Biochemist: A tyrosine lies at the heart of this site, on a hydrolase from Oceanobacillus, and a two-helix minibinder is modelled across it.

Target sequence: MDTHNIYYVTIDTKEIRTFSVPDNEIEFEIKATDEQVLEIKEIFSRLDKESKNAMKYIGFKPFDEWGADDERDSYKEDINNLFSIIKKLGTKDTQRKLSEMGINNS

Starting binder: QLSLSEKIFSYIIILLFLIDIVRHFIKEIKDDGDDDDDDKEMIKFLRSILKFLRKLYRRAARRQKKHQ

Folding the sequences together gives this model.
């Protein structure tokens, strides 16, 4: 049984809530199943791992050198995947927010 | 030439990455278990940087509101 519930996703803190937080956060309202919530949590886990690994090299390198490092490429790819899923599952409010951020201006 | 949308999105990705890096630095200092005063001042400094980065992220994500 595919039960869809409303969730609020905050990417900078990597949290998924069942309730909205005050206006001092950027949150994305989505309609998702529990399985889709787990998919987002797995991406959050990968982002943490990728950024932690990048930190271990004491990265003073500018972002213009970023594309040559496998961890940096993986982080960028996982961020793109995360926003793609949020777009797919997002409500109209979320679609507007993503357009403002420059994501898939359709 | 990159479009404005591509520049904004690239900027947001960089901000999220930097936020993640600062969060990891704070966690490592706290995981050390040291209650040294220098460690507490460093955490306070890093939290200030984190707050600033999150402020920039919120501004970038809310850019369209000035066109209302």
């Amino acid at each position: 049984m595919d039960t869809h519930n409303i969730y609020y996703v905050t990417i900078d803190t990597k949290e998924i809530r069942t309730f909205s937080v005050p206006d001092n956060e950027i949150e994305f309202e989505i309609k998702a199943t529990d399985e889709q919530v787990l998919e987002i949590k797995e991406i959050f886990s990968r982002l943490d791992k990728e950024s932690k690994n990048a930190m271990k090299y004491i990265g003073f390198k500018p972002f213009d050198e970023w594309g040559a490092d496998d961890e940096r490429d993986s982080y960028k790819e996982d961020i793109n995947n995360l926003f793609s899923i949020i777009k797919k599952l997002g409500t109209k409010d979320t679609q507007r927010k993503l357009s403002e951020m420059g994501i898939n201006n359709s | 030439q990159l479009s404005l949308s591509e520049k904004i999105f690239s900027y947001i990705i960089i901000l999220l990455f930097l936020i993640d890096i600062v969060r990891h630095f704070i966690k490592e200092i706290k995981d050390d278990g040291d209650d040294d005063d220098d460690d507490k001042e460093m955490i306070k400094f890093l939290r200030s940087i984190l707050k600033f980065l999150r402020k920039l992220y919120r501004r970038a994500a809310r850019r369209q509101k000035k066109h209302q």

Structural biologist: That is target Y75, which meets L16, F17 and D20 on the binder's first helix. The second helix lies over target I26 and M101. All structures and outcomes here are computed, with effects judged at the predicted interface rather than measured.

Biochemist: Each trial alters the baseline, the best binder so far. True or false: R58→K + K65→M binds less tightly than the starting design.

Structural biologist: False; it is predicted to bind more tightly, and becomes the baseline. Binder K58 keeps the arginine's hydrogen bond to the backbone of target N24. Binder K65 has no steady partner, whereas methionine nestles against target I26, F28, K97 and M101. Covering that largely nonpolar patch probably helps, though neither substitution is isolated.

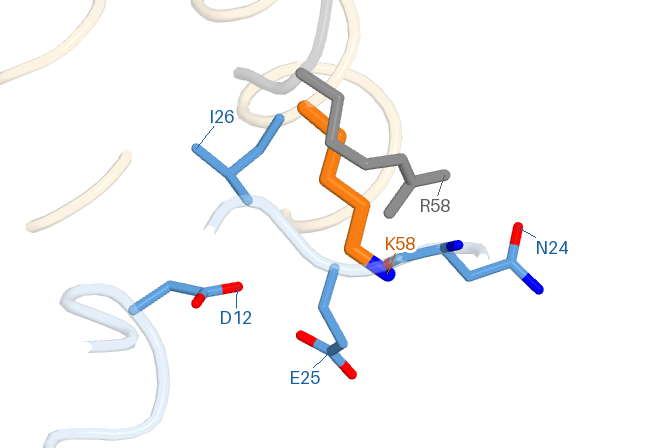
R58→K near target D12, N24, E25 and I26, with the old side chain gray, the new one orange and target residues blue. In every panel, a dashed line is a polar contact in that particular model; the text goes by what most predictions agree on, which may be fewer bonds.

Biochemist: Does D20→L + K66→P make a better binder?

Structural biologist: No, a far worse one, with no reliable pose predicted. Binder D20 pairs with target K14 and hydrogen-bonds to Y75; leucine's side chain can do neither. Proline may also disturb the end of the second helix.

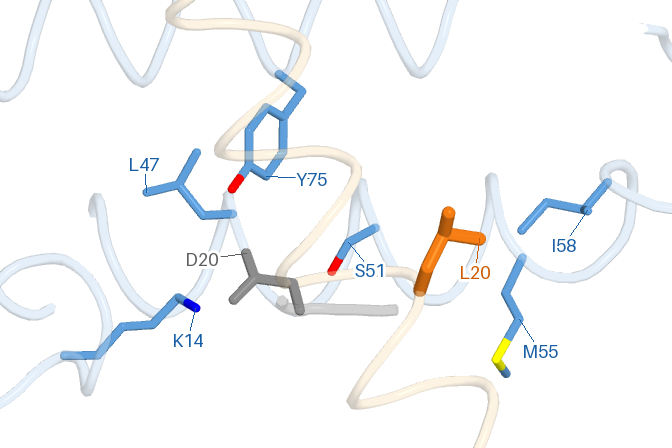
D20→L laid onto the earlier design's pose, near target K14, S51 and Y75.

Biochemist: Could L16→N + D20→Q + K58→N + Q64→R give the target a stronger partner?

Structural biologist: No, a much weaker one is expected, and the binder finds no convincing placement. Glutamine lacks D20's charge, and asparagine replaces a leucine resting on target I11 and D12. Either could matter.

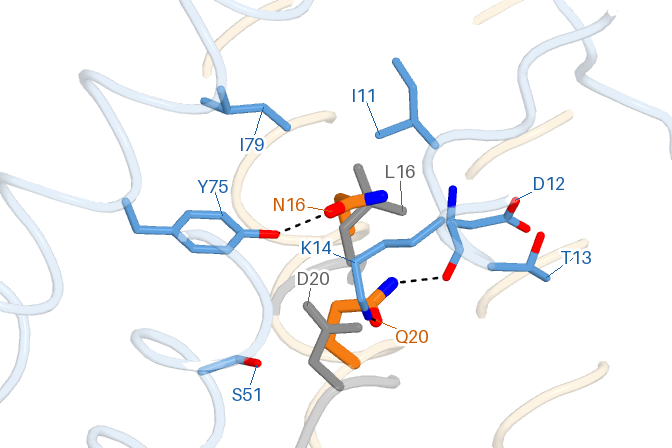
D20→Q and L16→N near target I11, D12, K14 and Y75.

Biochemist: With S10→E + R63→L, is binding tightened or loosened?

Structural biologist: Seemingly neither, in the prediction, so the baseline stays. Binder position 10 gains a salt bridge to target K76, while 63 remains out of contact. An added ion pair need not pay, perhaps because water competes for both charges.

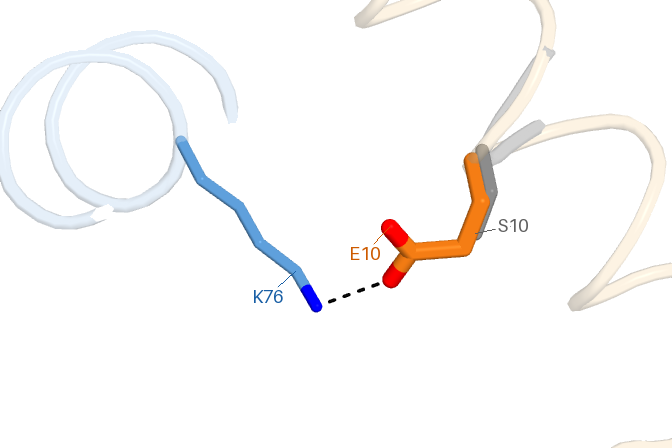
S10→E beside target K76.

Biochemist: Can I14→V + L16→P + Y57→W + K58→R out-bind the baseline?

Structural biologist: No, it is predicted to fall short. Valine loses isoleucine's contact with target F63 and W66, and tryptophan exchanges target I26 for M101. Proline leaves target I11 and D12 and probably strains the first helix.

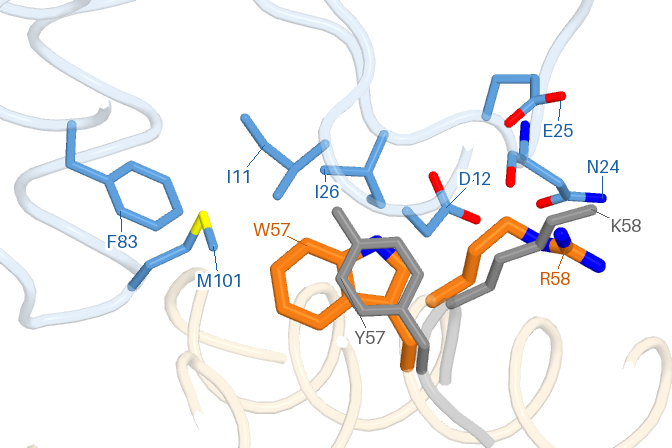
K58→R and Y57→W near target D12, N24, I26 and M101.

Biochemist: Characterise the effect of F17→R + Q64→N.

Structural biologist: Unfavourable: modelled binding suffers. Binder F17 lies against target S51, A54, W66, R72 and Y75. Arginine keeps only Y75 among these, adding a salt bridge to target D73, while binder N64 moves from target M101 to E100. A nonpolar side chain may suit position 17 better.

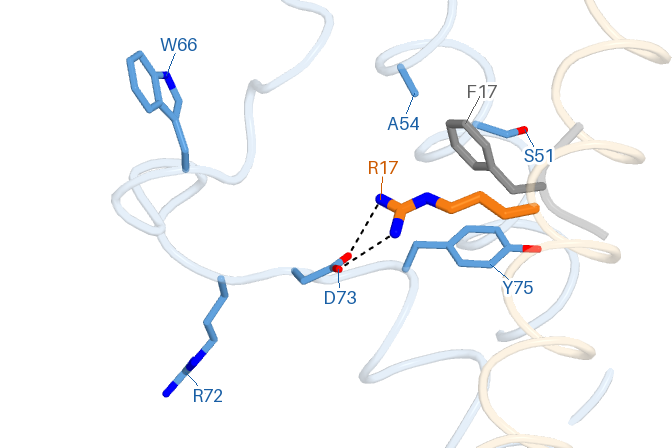
F17→R among target S51, W66, R72, D73 and Y75.

Biochemist: True or false: F17→L + F25→I + Y57→F + K66→L binds less tightly than the baseline.

Structural biologist: False; predicted binding is roughly equal, and nothing is kept. Binder L17 still touches target S51 and Y75, and F57 retains the tyrosine's contacts with target D12 and I26. The ring at 17 and the hydroxyl at 57 both look dispensable.

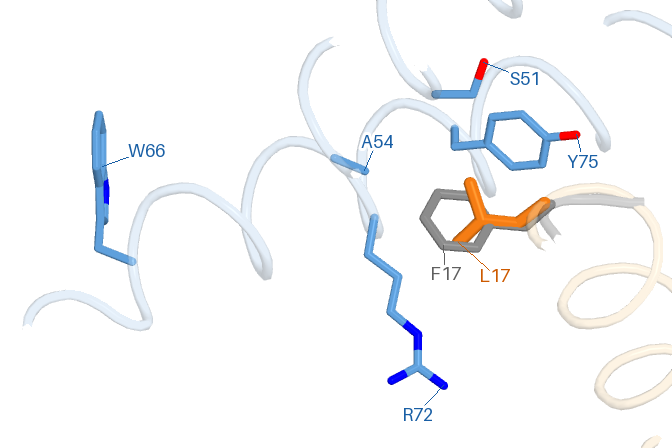
F17→L among target S51, A54, W66 and Y75.

Biochemist: Does I14→M + F25→Y + E28→D + Q64→S improve the binder?

Structural biologist: No, it is computed to be no different. Binder Y25 still leans on target M55, and S64 on M101. Methionine only grazes target F63, suggesting that I14's aromatic neighbours contribute little.

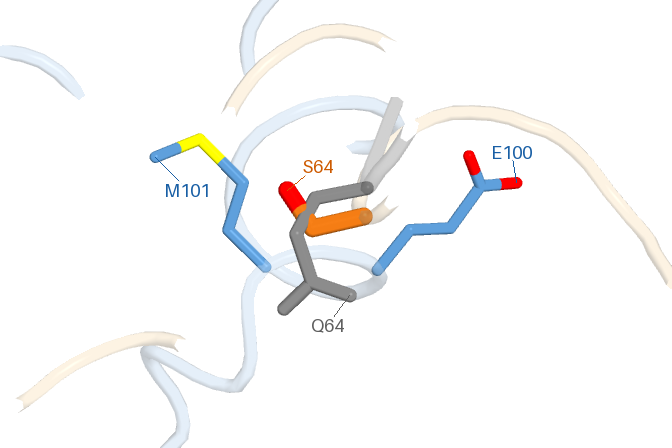
Q64→S near target E100 and M101.

Biochemist: Would I21→A + H24→N + E28→L + A61→G give the target a stronger partner?

Structural biologist: No, a far weaker one in the model. Alanine loses target S51, and glycine scarcely reaches target I26. Asparagine hydrogen-bonds to target D48 and S51 but gives up histidine's contact with M55. Thinner packing on both helices, plus glycine's flexibility, may be responsible.

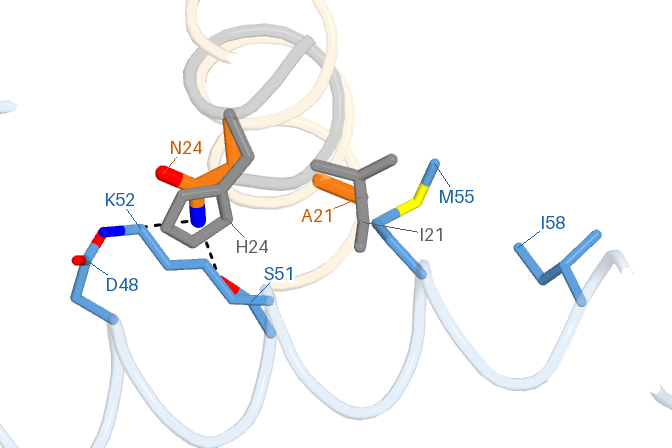
H24→N and I21→A near target D48, S51, K52 and M55.

Biochemist: With D20→H + Y57→K + Q64→L + M65→E, is binding tightened or loosened?

Structural biologist: Greatly loosened, by the look of the prediction, and the pose shifts. Histidine makes hydrogen bonds but loses the salt bridge to target K14. Binder K57 pairs with target D12 yet leaves I26, and E65 abandons methionine's patch. The new polar contacts apparently cannot compensate.

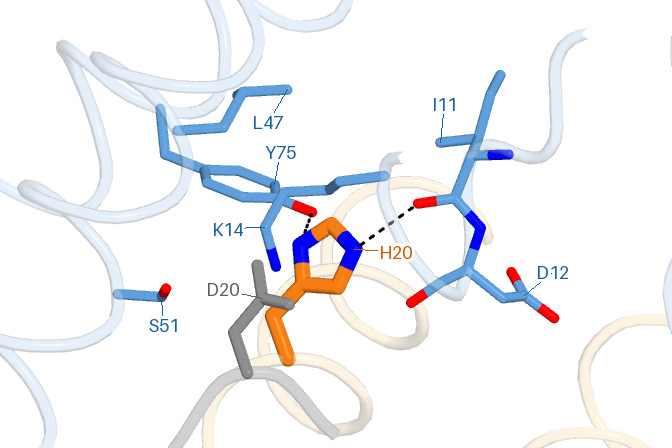
D20→H near target I11, D12, K14 and Y75.

Biochemist: Can L16→I + K58→L + K66→M + Q68→R out-bind the baseline?

Structural biologist: No, it is expected to fall short. Isoleucine keeps target I11 but loses D12 and the backbone hydrogen bond to Y75, so side-chain branching may matter. Binder L58 also forfeits the hydrogen bond to target N24.

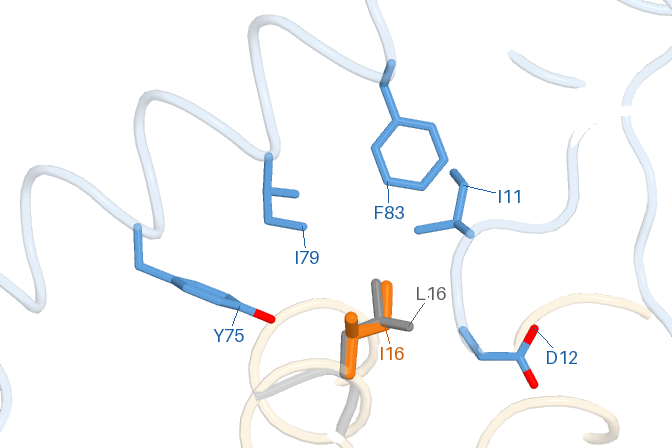
L16→I near target I11, D12 and Y75.

Biochemist: How would you characterise K7→R + F9→L + H24→N + Q64→L?

Structural biologist: Neutral: predicted binding is about the same, so the baseline holds. Binder L9 keeps target I103 but loses F83 and M101. Asparagine retains a hydrogen bond to target S51 and touches K52 and M55. H24→N is tolerable here, so it probably does not explain its earlier trial alone.

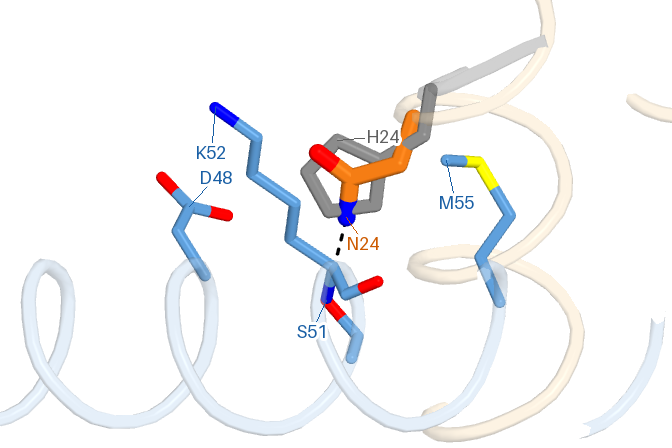
H24→N near target D48, S51, K52 and M55.

Biochemist: True or false: F9→N + D20→E + F25→Y + Y57→F binds less tightly than the baseline.

Structural biologist: True, far less tightly by prediction. Binder N9 only brushes the nonpolar surface that phenylalanine covers. Glutamate keeps the salt bridge to target K14 but loses the hydrogen bond to Y75. The other substitutions appear in neutral trials, so suspicion falls on these two.

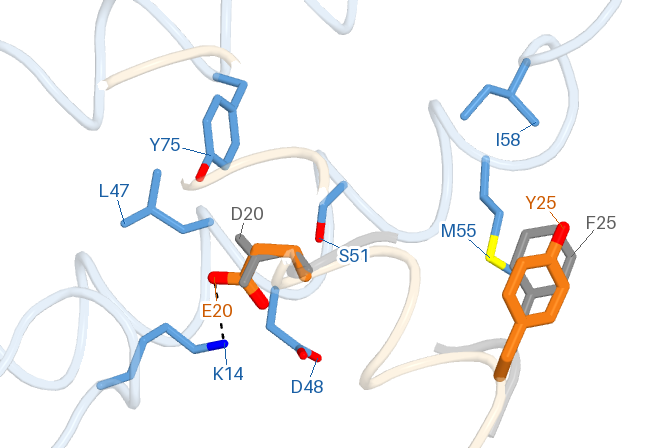
D20→E and F25→Y near target K14, M55 and Y75.

Biochemist: Does S5→N + F17→H + E28→K + Y57→S make a better binder?

Structural biologist: No, a much worse one is predicted, without a dependable pose. Histidine makes position 17 more polar, and serine removes the ring covering target D12 and I26. The cause cannot be singled out.

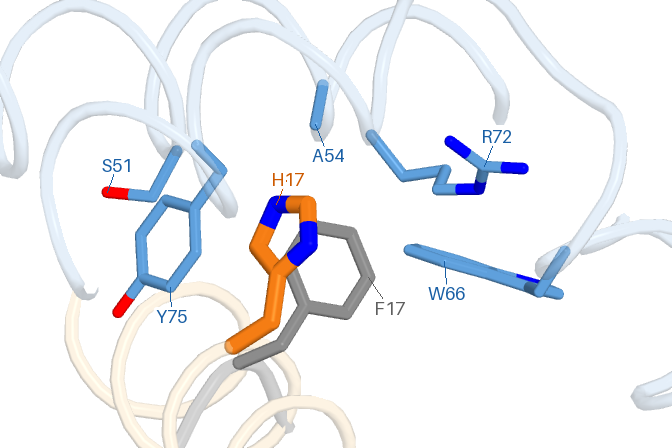
F17→H among target S51, A54, W66 and Y75.

Biochemist: Might I14→Y + R23→T + R54→H + R62→I give the target a stronger partner?

Structural biologist: No, a far weaker one, as modelled. Threonine loses a hydrogen bond to the backbone of target D12, and histidine trades salt bridges with D12 and E25 for packing on I26 and M101. Binder positions 14 and 62 lose steady contact too. The losses may add up.

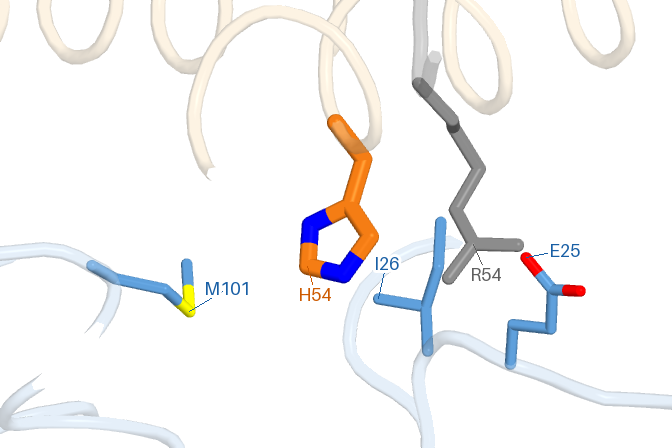
R54→H near target E25, I26 and M101, with the old binder laid onto the new pose.

Biochemist: With I12→A + L16→V + M65→Q + H67→K, is binding tightened or loosened?

Structural biologist: Sharply loosened, the prediction suggests. Valine hardly reaches target I11, glutamine keeps only K97 from methionine's patch, and lysine loses histidine's contact with target R96. Reduced nonpolar packing is a plausible cause.

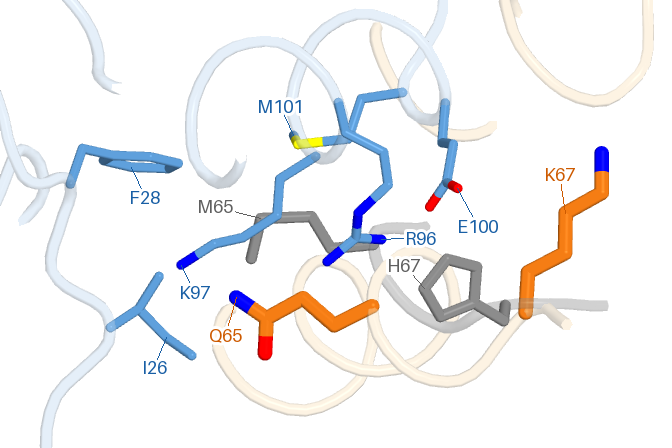
M65→Q and H67→K near target I26, F28, R96, K97 and M101.

Biochemist: Can Q1→S + S10→E + I14→D + Q68→N out-bind the baseline?

Structural biologist: Yes, it is predicted to, and becomes the new baseline. Binder E10 pairs with target K76, while D14 swaps packing on target F63 and W66 for a salt bridge to R72. The binder's ends make little contact. Since S10→E brings no gain in its earlier trial, I suspect D14 or the acids together, but neither is proven.

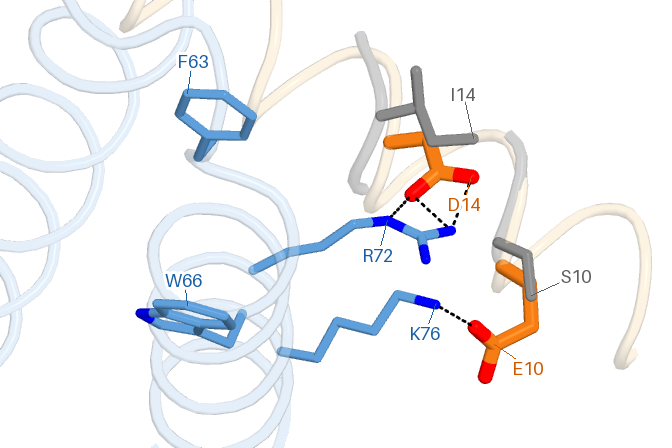
I14→D and S10→E near target F63, W66, R72 and K76.

Biochemist: Characterise the effect of R23→Q + F25→Y + Y57→Q + M65→H.

Structural biologist: Strongly unfavourable: predicted binding suffers. Binder Q23 loses the hydrogen bond to target D12, and Q57 keeps I26 but loses D12. Histidine leaves methionine's patch and merely skims target E100, again suggesting that position 65 prefers a nonpolar side chain.

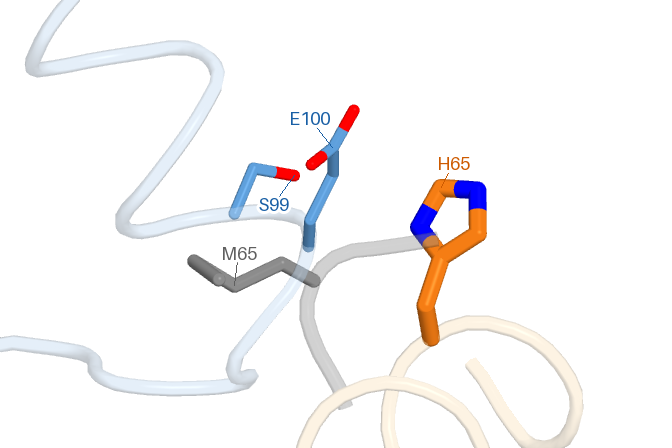
M65→H near target S99 and E100, with the old binder laid onto the new pose.

Biochemist: True or false: E6→Q + F17→A + F25→V + R54→L binds less tightly than the baseline.

Structural biologist: False; computed binding is roughly equal, and the baseline stands. Binder A17 still touches target Y75, and V25 touches M55. Leucine loses R54's salt bridges, while binder E10 gains one to target R72. Neither bulk at 17 nor charge at 54 appears essential in this combination.

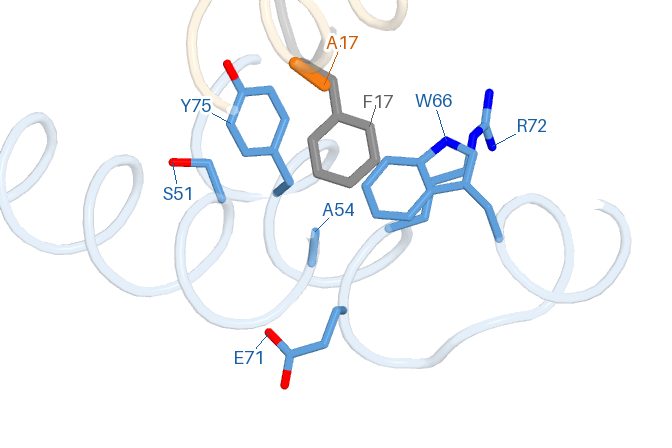
F17→A among target S51, A54, W66, R72 and Y75.

Biochemist: Which design is best overall?

Structural biologist: The one carrying R58→K + K65→M and Q1→S + S10→E + I14→D + Q68→N. It has a confident predicted interface and is expected to bind better than the start.

Final binder: SLSLSEKIFEYIIDLLFLIDIVRHFIKEIKDDGDDDDDDKEMIKFLRSILKFLRKLYKRAARRQMKHN

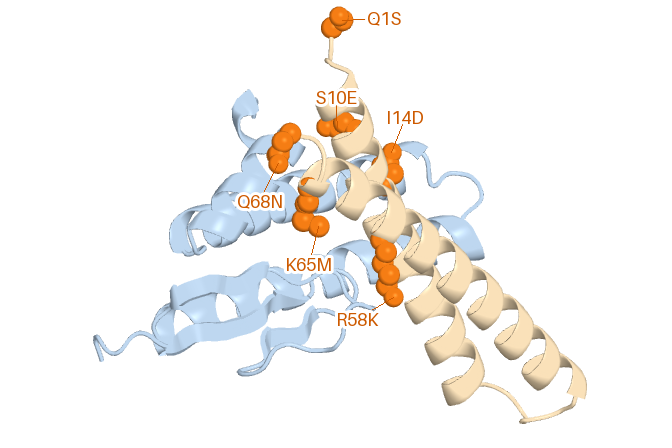
The final complex, target pale blue and binder pale orange, with side chains that differ from the start as orange spheres.

Biochemist: What does this target want from a binder?

Structural biologist: On the binder's first helix, the predictions favor aspartate at 20 for target K14 and Y75, leucine at 16 against target I11 and D12, and acids at 10 and 14 facing target K76 and R72. Binder positions 9, 17 and 21 suit nonpolar side chains, though 9 and 17 tolerate smaller ones. They also favor keeping binder R23 beside target D12, and histidine or asparagine at 24 to hydrogen-bond with target S51.

On the second helix, they favor methionine at 65 over target I26, F28 and M101, tyrosine or phenylalanine at 57, and lysine or arginine at 58 to reach the backbone of target N24.

Because substitutions come in groups, these preferences are inferences. The predictions argue against replacing binder D20 or L16, putting proline or glycine within the helices, and placing polar side chains at binder positions 9, 17, 57 or 65.